The surface this nanobody covered combines helical stretches, neighbouring loops and a few strand residues, with hydrophobic side chains set among charged and polar ones. It belongs to a thiol:disulfide interchange protein from Planctomycetia.

Target sequence: MVHLALAFLFAVTGNSNAPLTYEEAFAKADKEKKPLLILVGARWCASCQVMKRDTIEPMKESGELKDVVVTLIDKDERPELAQQLMKGETLPQVILFSRSGDGWKRLSLTGMQSKPRMVELLGRARVIPTRTLR

Starting nanobody: QVQLQESGGGLVQAGGSLRLSCAASGSSISNMPMGWYRQAPGKQRELVAHSLPGGITDYADSVKGRFTISRDNAKNTVYLQMNSLKPEDTAVYYCNALRLYGSGKEEAYWGQGTQVTVSS

Co-folded model of the target and the binder:
């Protein structure tokens, strides 16, 4: 019941810290014309938890992901969706869908990734800061 | 409940083409991840192609460039165009749909399968 209590706590603060489901994240990314970053992992995957805690969450807090919609998929909770998204069985997997014309382009990495590799991935997807770029 | 019915399988010569159809009923597939899987005798079922809402598609390496997944949301149907068929493509092909719930849970629906046999 810890998860239920955590969800209640977020609702009480009036600040939405609840993680987006895949479908919510996709809808937001599509509506806002932003890239969609997906981390596929599992609760038993130590490197997945380290990457989430030490790379993804700090990048969210620093604003480095403000122009990217982020979602996490638990392979044990959504095994069929995870199977459709993954390439091979290695966890974690990082999948970036970016806008490409009137469609989407996929870039992906398998295994644990450093922050520099994540920054490189986002740069290849043309994640643009709020200031003017060409 | 979602019901899926595959059709379009059969016997075809190597190098030939087939188009599989997966007609869905009971609910709209427009917001559902859809996939084609196959299972050859004595082998595990494997994902062949998938279509996510919004036109995102991907393929197993063994079929890239030869197979194309598409969907027609108005007809509530998903297709798999299979070109340049090889004997190793021989399998029962299954359509899959995923219903995704706001709770974070999923429910998978499967068709009955359609046999594809590719002769040399």
């Amino acid at each position: 019941m810890v998860h239920l209590a955590l969800a209640f706590l977020f609702a009480v603060t009036g600040n939405s810290n609840a993680p987006l489901t895949y479908e919510e994240a996709f809808a937001k990314a599509d509506k806002e014309k932003k890239p969609l970053l997906i981390l596929v992992g599992a609760r038993w995957c130590a490197s997945c938890q380290v990457m989430k805690r030490d790379t993804i969450e700090p990048m969210k807090e620093s604003g480095e992901l403000k122009d990217v919609v982020v979602t996490l998929i638990d392979k044990d909770e959504r095994p069929e969706l995870a199977q459709q998204l993954m390439k091979g069985e290695t966890l974690p997997q990082v999948i970036l869908f970016s806008r490409s014309g009137d469609g989407w382009k996929r870039l992906s990495l398998t295994g644990m990734q450093s922050k520099p590799r994540m920054v490189e991935l986002l740069g290849r997807a043309r994640v643009i800061p709020t200031r003017t770029l060409r | 409940q979602v019901q899926l019915q595959e059709s379009g399988g059969g016997l075809v010569q190597a190098g030939g083409s087939l188009r599989l159809s997966c007609a869905a009923s009971g609910s709209s597939i427009s917001n559902m991840p859809m996939g084609w899987y196959r299972q050859a005798p004595g082998k595990q079922r494997e994902l062949v192609a998938h279509s996510l809402p919004g036109g995102i598609t991907d393929y197993a390496d063994s079929v890239k460039g030869r197979f194309t997944i598409s969907r027609d949301n108005a007809k509530n149907t998903v297709y798999l165009q299979m070109n340049s068929l090889k004997p190793e493509d021989t399998a029962v092909y299954y359509c899959n749909a995923l219903r995704l719930y706001g709770s974070g849970k999923e429910e998978a629906y499967w068709g009955q399968g359609t046999q594809v046999t590719v002769s040399s």

Residues are numbered sequentially along each chain, without an antibody numbering scheme. All structures and binding outcomes here were computed, and none was measured.

At the start, the binder's CDR2 lay against the target's Phe26, Phe97 and Trp104 and reached its Lys87 and Arg106. CDR3 covered the target's Arg78 to Leu81, and both loops touched the target's Gln84.

## Round 1: CDR2 and CDR3

With D58V and K105W, predicted binding fell far below that of the running best, still the starting design. The binder's Asp58 had formed salt bridges with the target's Lys87 and Arg106, which valine cannot do, while its Lys105 had only grazed the target's Arg78. The variant could not be placed reliably, and neither mutation could be blamed alone.

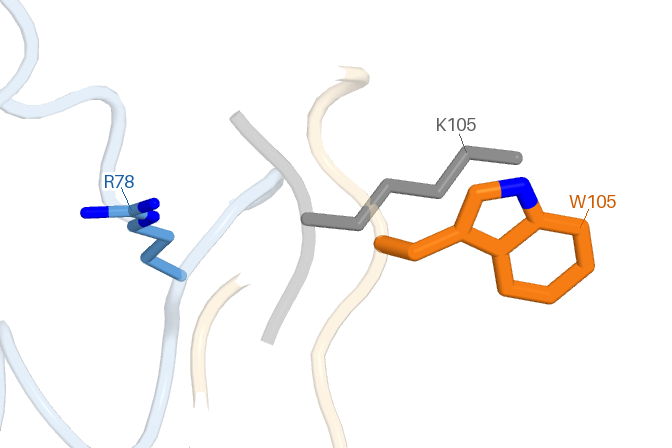
K105W near the target's Arg78, laid onto the earlier pose, with the old side chain gray, the new one orange and target residues blue. Here and below, any dashes link polar atoms that lie close in one sampled model; only those that persist from model to model count as bonds in the text.

## Round 2: CDR1 and CDR2

Binding-wise, the M34I and G54E variant was predicted to be improved. The binder's residue 34 still only brushed the target's Gln84. Its Glu54 rested against the target's Phe26, which glycine had scarcely reached, and its Leu100 gained contact with the target's Tyr22. The extra coverage may have outweighed a lost backbone hydrogen bond from binder Tyr59 to target Lys87. Both mutations were carried forward.

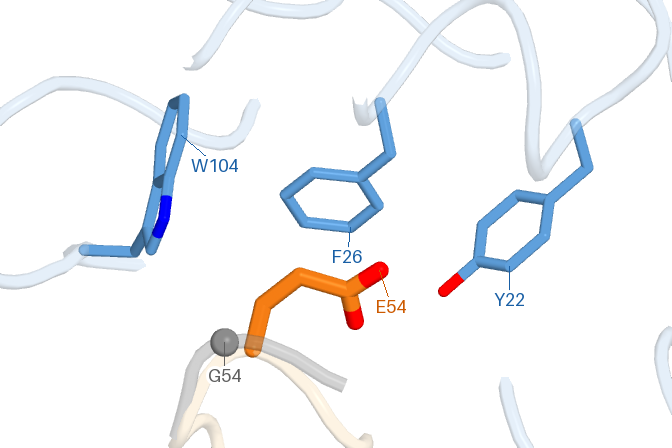
G54E with the target's Tyr22, Phe26 and Trp104.

## Round 3: Around all three loops

After I34H, H50S, Y59D and G104D, predicted binding was reduced. The binder's Ser50 lacked histidine's hydrogen bond to the target's Gln84, and Asp104 touched the target's Arg78 without glycine's backbone bond. New polar contacts appeared, but binder Pro33 and Leu100 both left the target's Leu81, perhaps costing more than was gained.

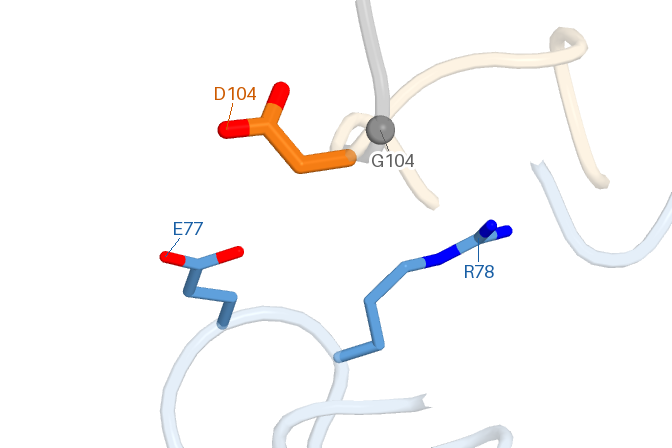
G104D with the target's Glu77 and Arg78.

## Round 4: Positions 54 and 100

The E54G and L100K variant was predicted to engage the target far less strongly than the running best, and had no dependable pose. Glycine removed the side chain touching the target's Phe26. Lysine put a charge where the binder's leucine had nestled among the target's Tyr22, Glu23, Arg78 and Leu81, plausibly a poor exchange in this pose.

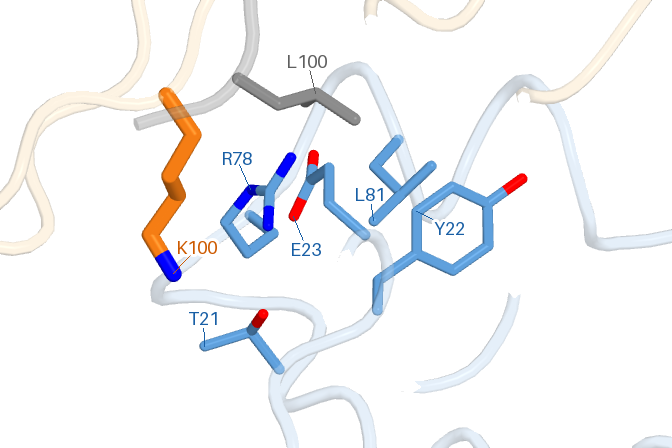
L100K with the target's Thr21, Tyr22, Glu23, Arg78 and Leu81.

## Round 5: Along CDR3

N96D, L98G, Y101F and E106R together gave a binder predicted to be much looser, with its placement uncertain. The binder's Asn96 had hydrogen-bonded to the target's Gln84, Leu98 had covered the target's Glu80 and Leu81, and Glu106 had bonded to their backbone. Stripping the leucine side chain or reversing the charge beside the target's Arg78 could each have hurt.

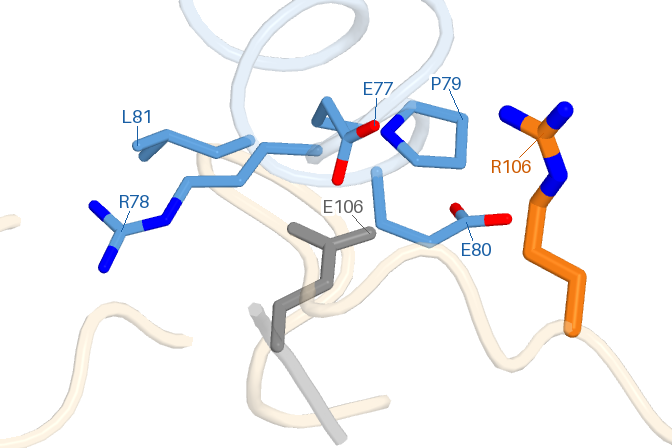
E106R laid onto the earlier pose, with the target's Glu77 through Leu81.

## Round 6: Within CDR2

The P53L and D58Q variant was predicted to underperform the running best by a wide margin, and no trustworthy pose emerged. The binder's Pro53 had made no steady contact but may have shaped the loop. As in round 1, position 58 lost the charge that had paired with the target's Lys87 and Arg106.

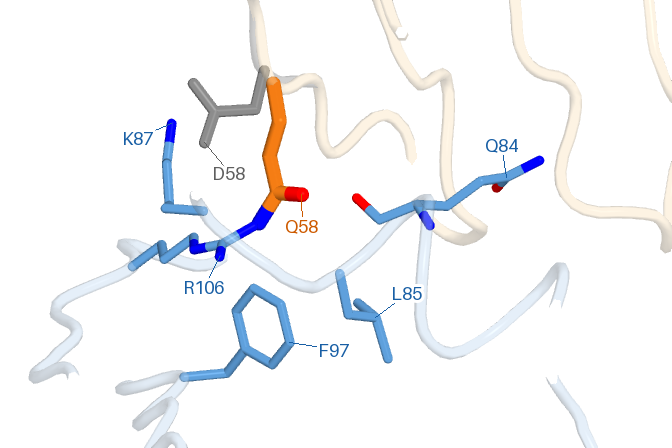
D58Q laid onto the earlier pose, with the target's Gln84, Leu85, Lys87, Phe97 and Arg106.

## Round 7: Positions 96 and 100

For N96R and L100Y, predicted binding was severely impaired. Both introduced larger side chains, where the binder had met the target's Gln84 and the patch around its Leu81. Crowding was a possible cause, but the modelled complex was too uncertain to show it.

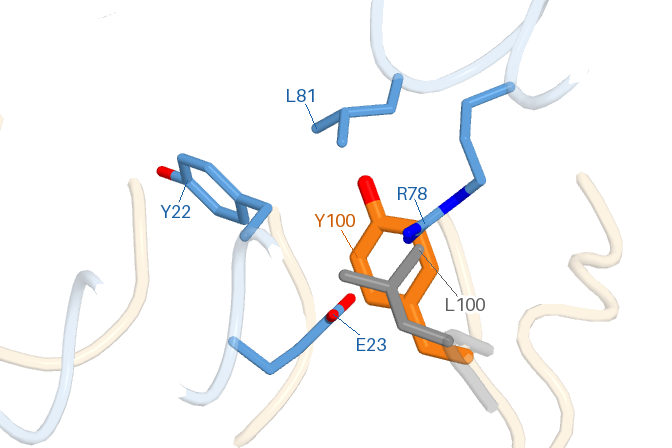
L100Y with the target's Tyr22, Glu23, Arg78 and Leu81.

## Round 8: Residue 34 and CDR3

Following I34G, L98I, G102Y and G104Y, computed binding dropped sharply, leaving no convincing pose. The binder's Gly102 had skimmed the target's Thr21 and Glu23, and Gly104 had made a backbone bond to its Arg78. Glycine permits turns that tyrosine resists, so CDR3 may have changed shape, though the other two mutations could also have contributed.

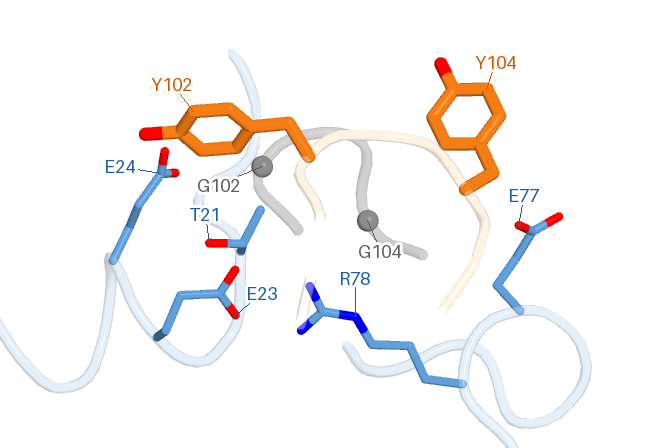
G104Y and G102Y laid onto the earlier pose, with the target's Thr21, Glu23, Glu24, Glu77 and Arg78.

## Round 9: Position 50

The H50A variant was predicted to engage the target more strongly than the running best. Alanine gave up histidine's hydrogen bond to the backbone of the target's Gln84 but stayed in contact. The binder's framework Tyr37 now hydrogen-bonded to Gln84, and its Glu54 to the target's Tyr22. A smaller side chain probably let the surfaces settle together. Serine was also small, but its round 3 test came with other mutations. H50A was kept.

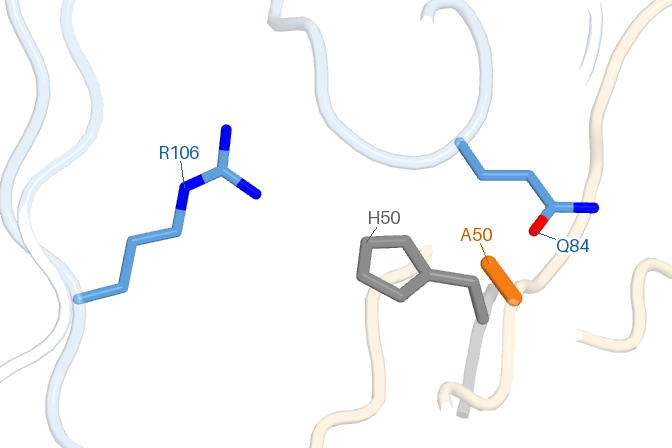
H50A with the target's Gln84 and Arg106.

## Round 10: Position 54 and CDR3

E54H, L100I, G104L and A108L yielded a binder expected to be far looser. They replaced the glutamate bonded to the target's Tyr22, reshaped the side chain against its Leu81 and added bulk near its Arg78 and Glu80. Without a reliable pose, the cause remained open.

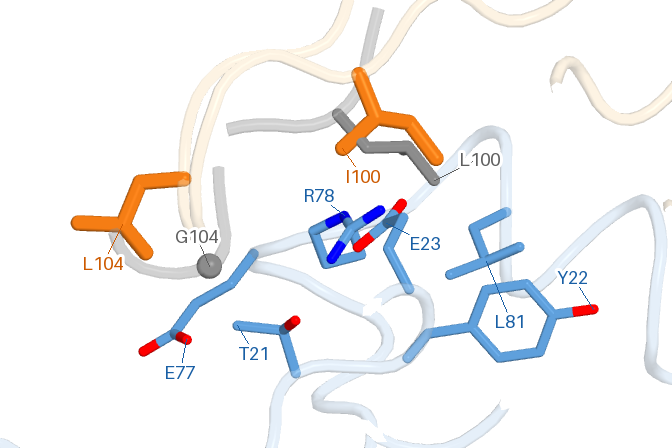
L100I and G104L with the target's Thr21, Tyr22, Glu23, Glu77, Arg78 and Leu81.

## Round 11: CDR1 and CDR2

With M32F, I34M, A50H and E54G, predicted binding fell well short of the running best. This was the starting sequence plus Phe32, which made no steady contact. The binder's His50 regained its bond to the target's Gln84, but binder Tyr37 lost its bonds to the target's Glu80 and Gln84, and Gly54 could not bond to the target's Tyr22. Undoing the earlier gains probably explained much of the drop.

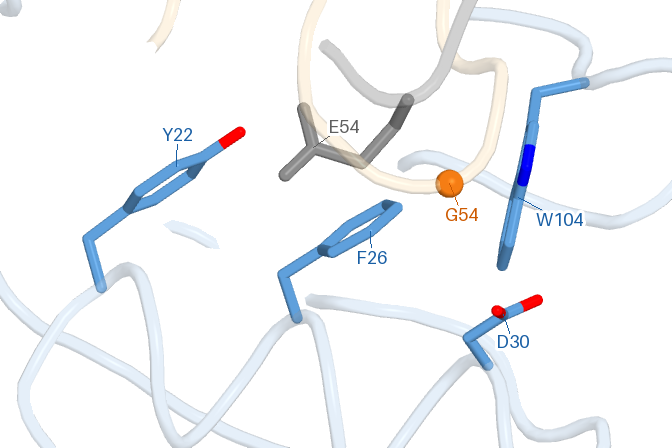
E54G with the target's Tyr22, Phe26, Asp30 and Trp104.

## Round 12: Position 100

Binding for L100K alone was predicted to be greatly impaired, with no settled placement. This isolated one mutation from round 4. In this background, the spot beside the target's Tyr22 and Leu81 apparently suited a compact hydrophobic side chain better than a long, charged one.

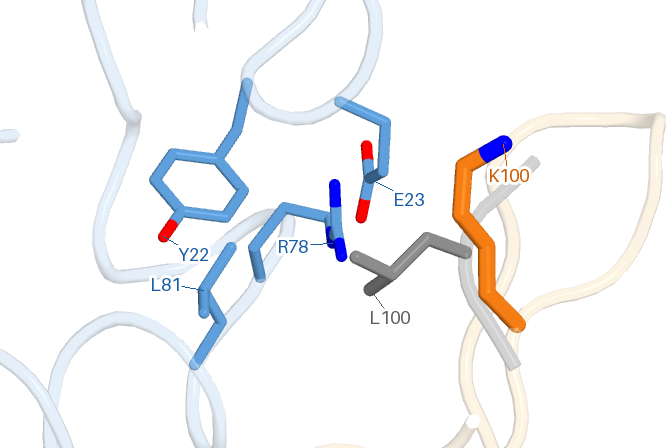
L100K with the target's Tyr22, Glu23, Arg78 and Leu81.

## Round 13: Position 56

After I56L, predicted binding was heavily reduced. Leucine touched the same target residues as isoleucine, Phe26, Phe97 and Trp104, so the local contacts did not explain the result. Elsewhere, the binder's Tyr37 and Glu54 lost their hydrogen bonds to the target, suggesting that the altered branching had nudged the wider interface.

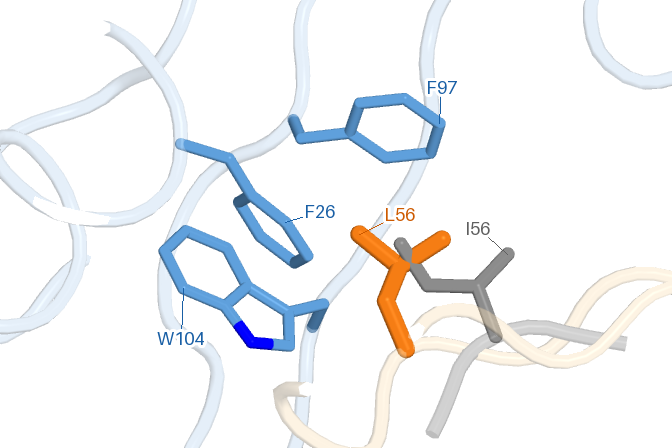
I56L with the target's Phe26, Phe97 and Trp104.

## Round 14: CDR2 and position 100

The P53L, E54G, D58Q and L100K variant was predicted to engage the target more strongly than the running best, in a shifted pose. The binder's Leu53 now lay against the target's Tyr22, Glu23 and Phe26. Gln58 traded the salt bridges for hydrogen bonds to the backbone of the target's Leu85 and Met86. Lys100 left the target's Leu81 and bonded through backbone to its Thr21 and Glu23.

These were the pairs from rounds 4 and 6, each strongly unfavorable in the predictions before H50A. Together, leucine may have taken over the hydrophobic patch by Tyr22 while lysine moved to more polar surroundings. No single mutation could be credited, and all four were carried forward.

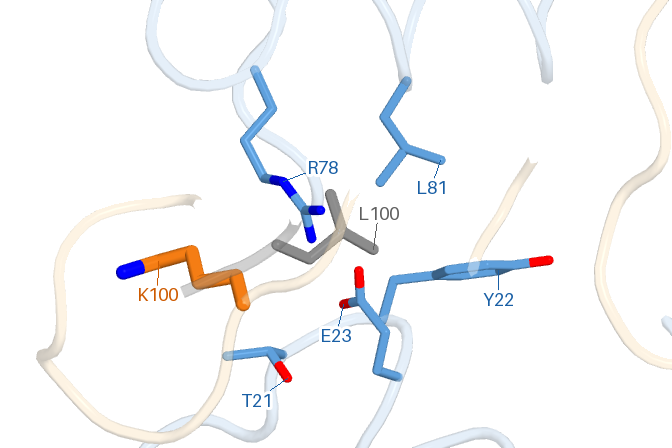
L100K with the target's Thr21, Tyr22, Glu23, Arg78 and Leu81.

## Round 15: Position 56

I56M gave a binder predicted to be about on par with the running best, which was retained. Methionine kept contact with the target's Phe97 and Trp104 and touched its Lys105 instead of its Arg106. Its flexible, hydrophobic chain seemed an adequate substitute in this pose.

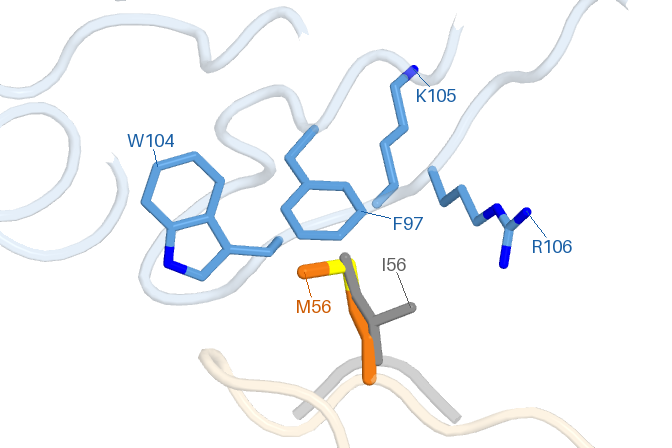
I56M with the target's Phe97, Trp104, Lys105 and Arg106.

## Round 16: CDR2 and CDR3

The L52V, L53G, G102A and E106I variant was predicted to underperform the running best substantially. The binder's Val52 still touched the target's Gln84 and Leu85, but Gly53 abandoned most of leucine's patch. Ala102 lost the backbone bond to the target's Glu24, Ile106 lost the salt bridge to its Arg78, and Lys100 lost its backbone bonds. The penalty may have been shared among these losses.

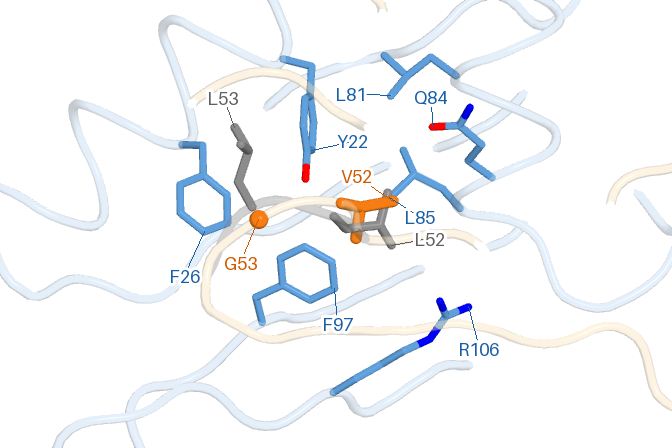
L52V and L53G with the target's Tyr22, Phe26, Leu81, Gln84, Leu85, Phe97 and Arg106.

## What the predictions favor

The best design overall came from round 14 and carried M34I, H50A, P53L, D58Q and L100K, with position 54 back to glycine. Its interface was confidently modelled, and its predicted binding far exceeded the starting design's.

Final nanobody: QVQLQESGGGLVQAGGSLRLSCAASGSSISNMPIGWYRQAPGKQRELVAASLLGGITQYADSVKGRFTISRDNAKNTVYLQMNSLKPEDTAVYYCNALRKYGSGKEEAYWGQGTQVTVSS

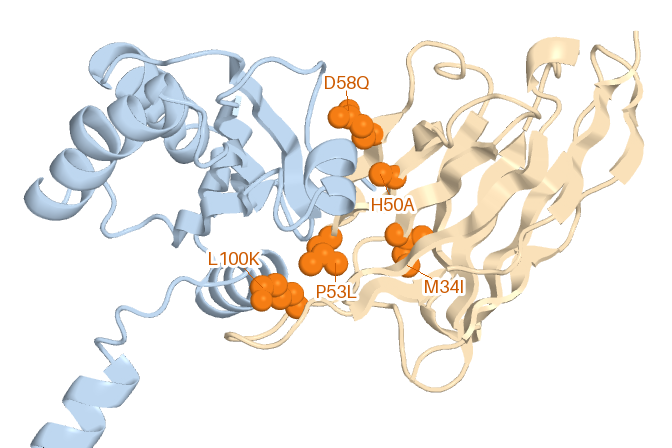
The final complex, with the target pale blue, the binder pale orange and side chains that differ from the start as orange spheres.

The predictions favor hydrophobic cover from the binder: Leu53 over the target's Tyr22 and Phe26, Leu52 beside its Leu85, Pro33 and Leu98 on its Leu81, and isoleucine or methionine at 56 against its Phe97 and Trp104. The target's Gln84 was best served by a small alanine at binder position 50, with Tyr37 and Asn96 supplying hydrogen bonds. At the polar edges, the favored design paired binder Glu106 with target Arg78, Gln58 with the target's backbone at Leu85 and Met86, and Lys100 and Gly102 with the target's Thr21, Glu23 and Glu24.

The predictions argue against leucine at binder position 56, at least in the earlier pose, and more tentatively against bulk at 96, 102 and 104, which was tested only in combinations. Above all, they discourage treating binder positions 53, 54, 58 and 100 independently: Gln58 and Lys100 were favored only when all four changed together and the pose shifted.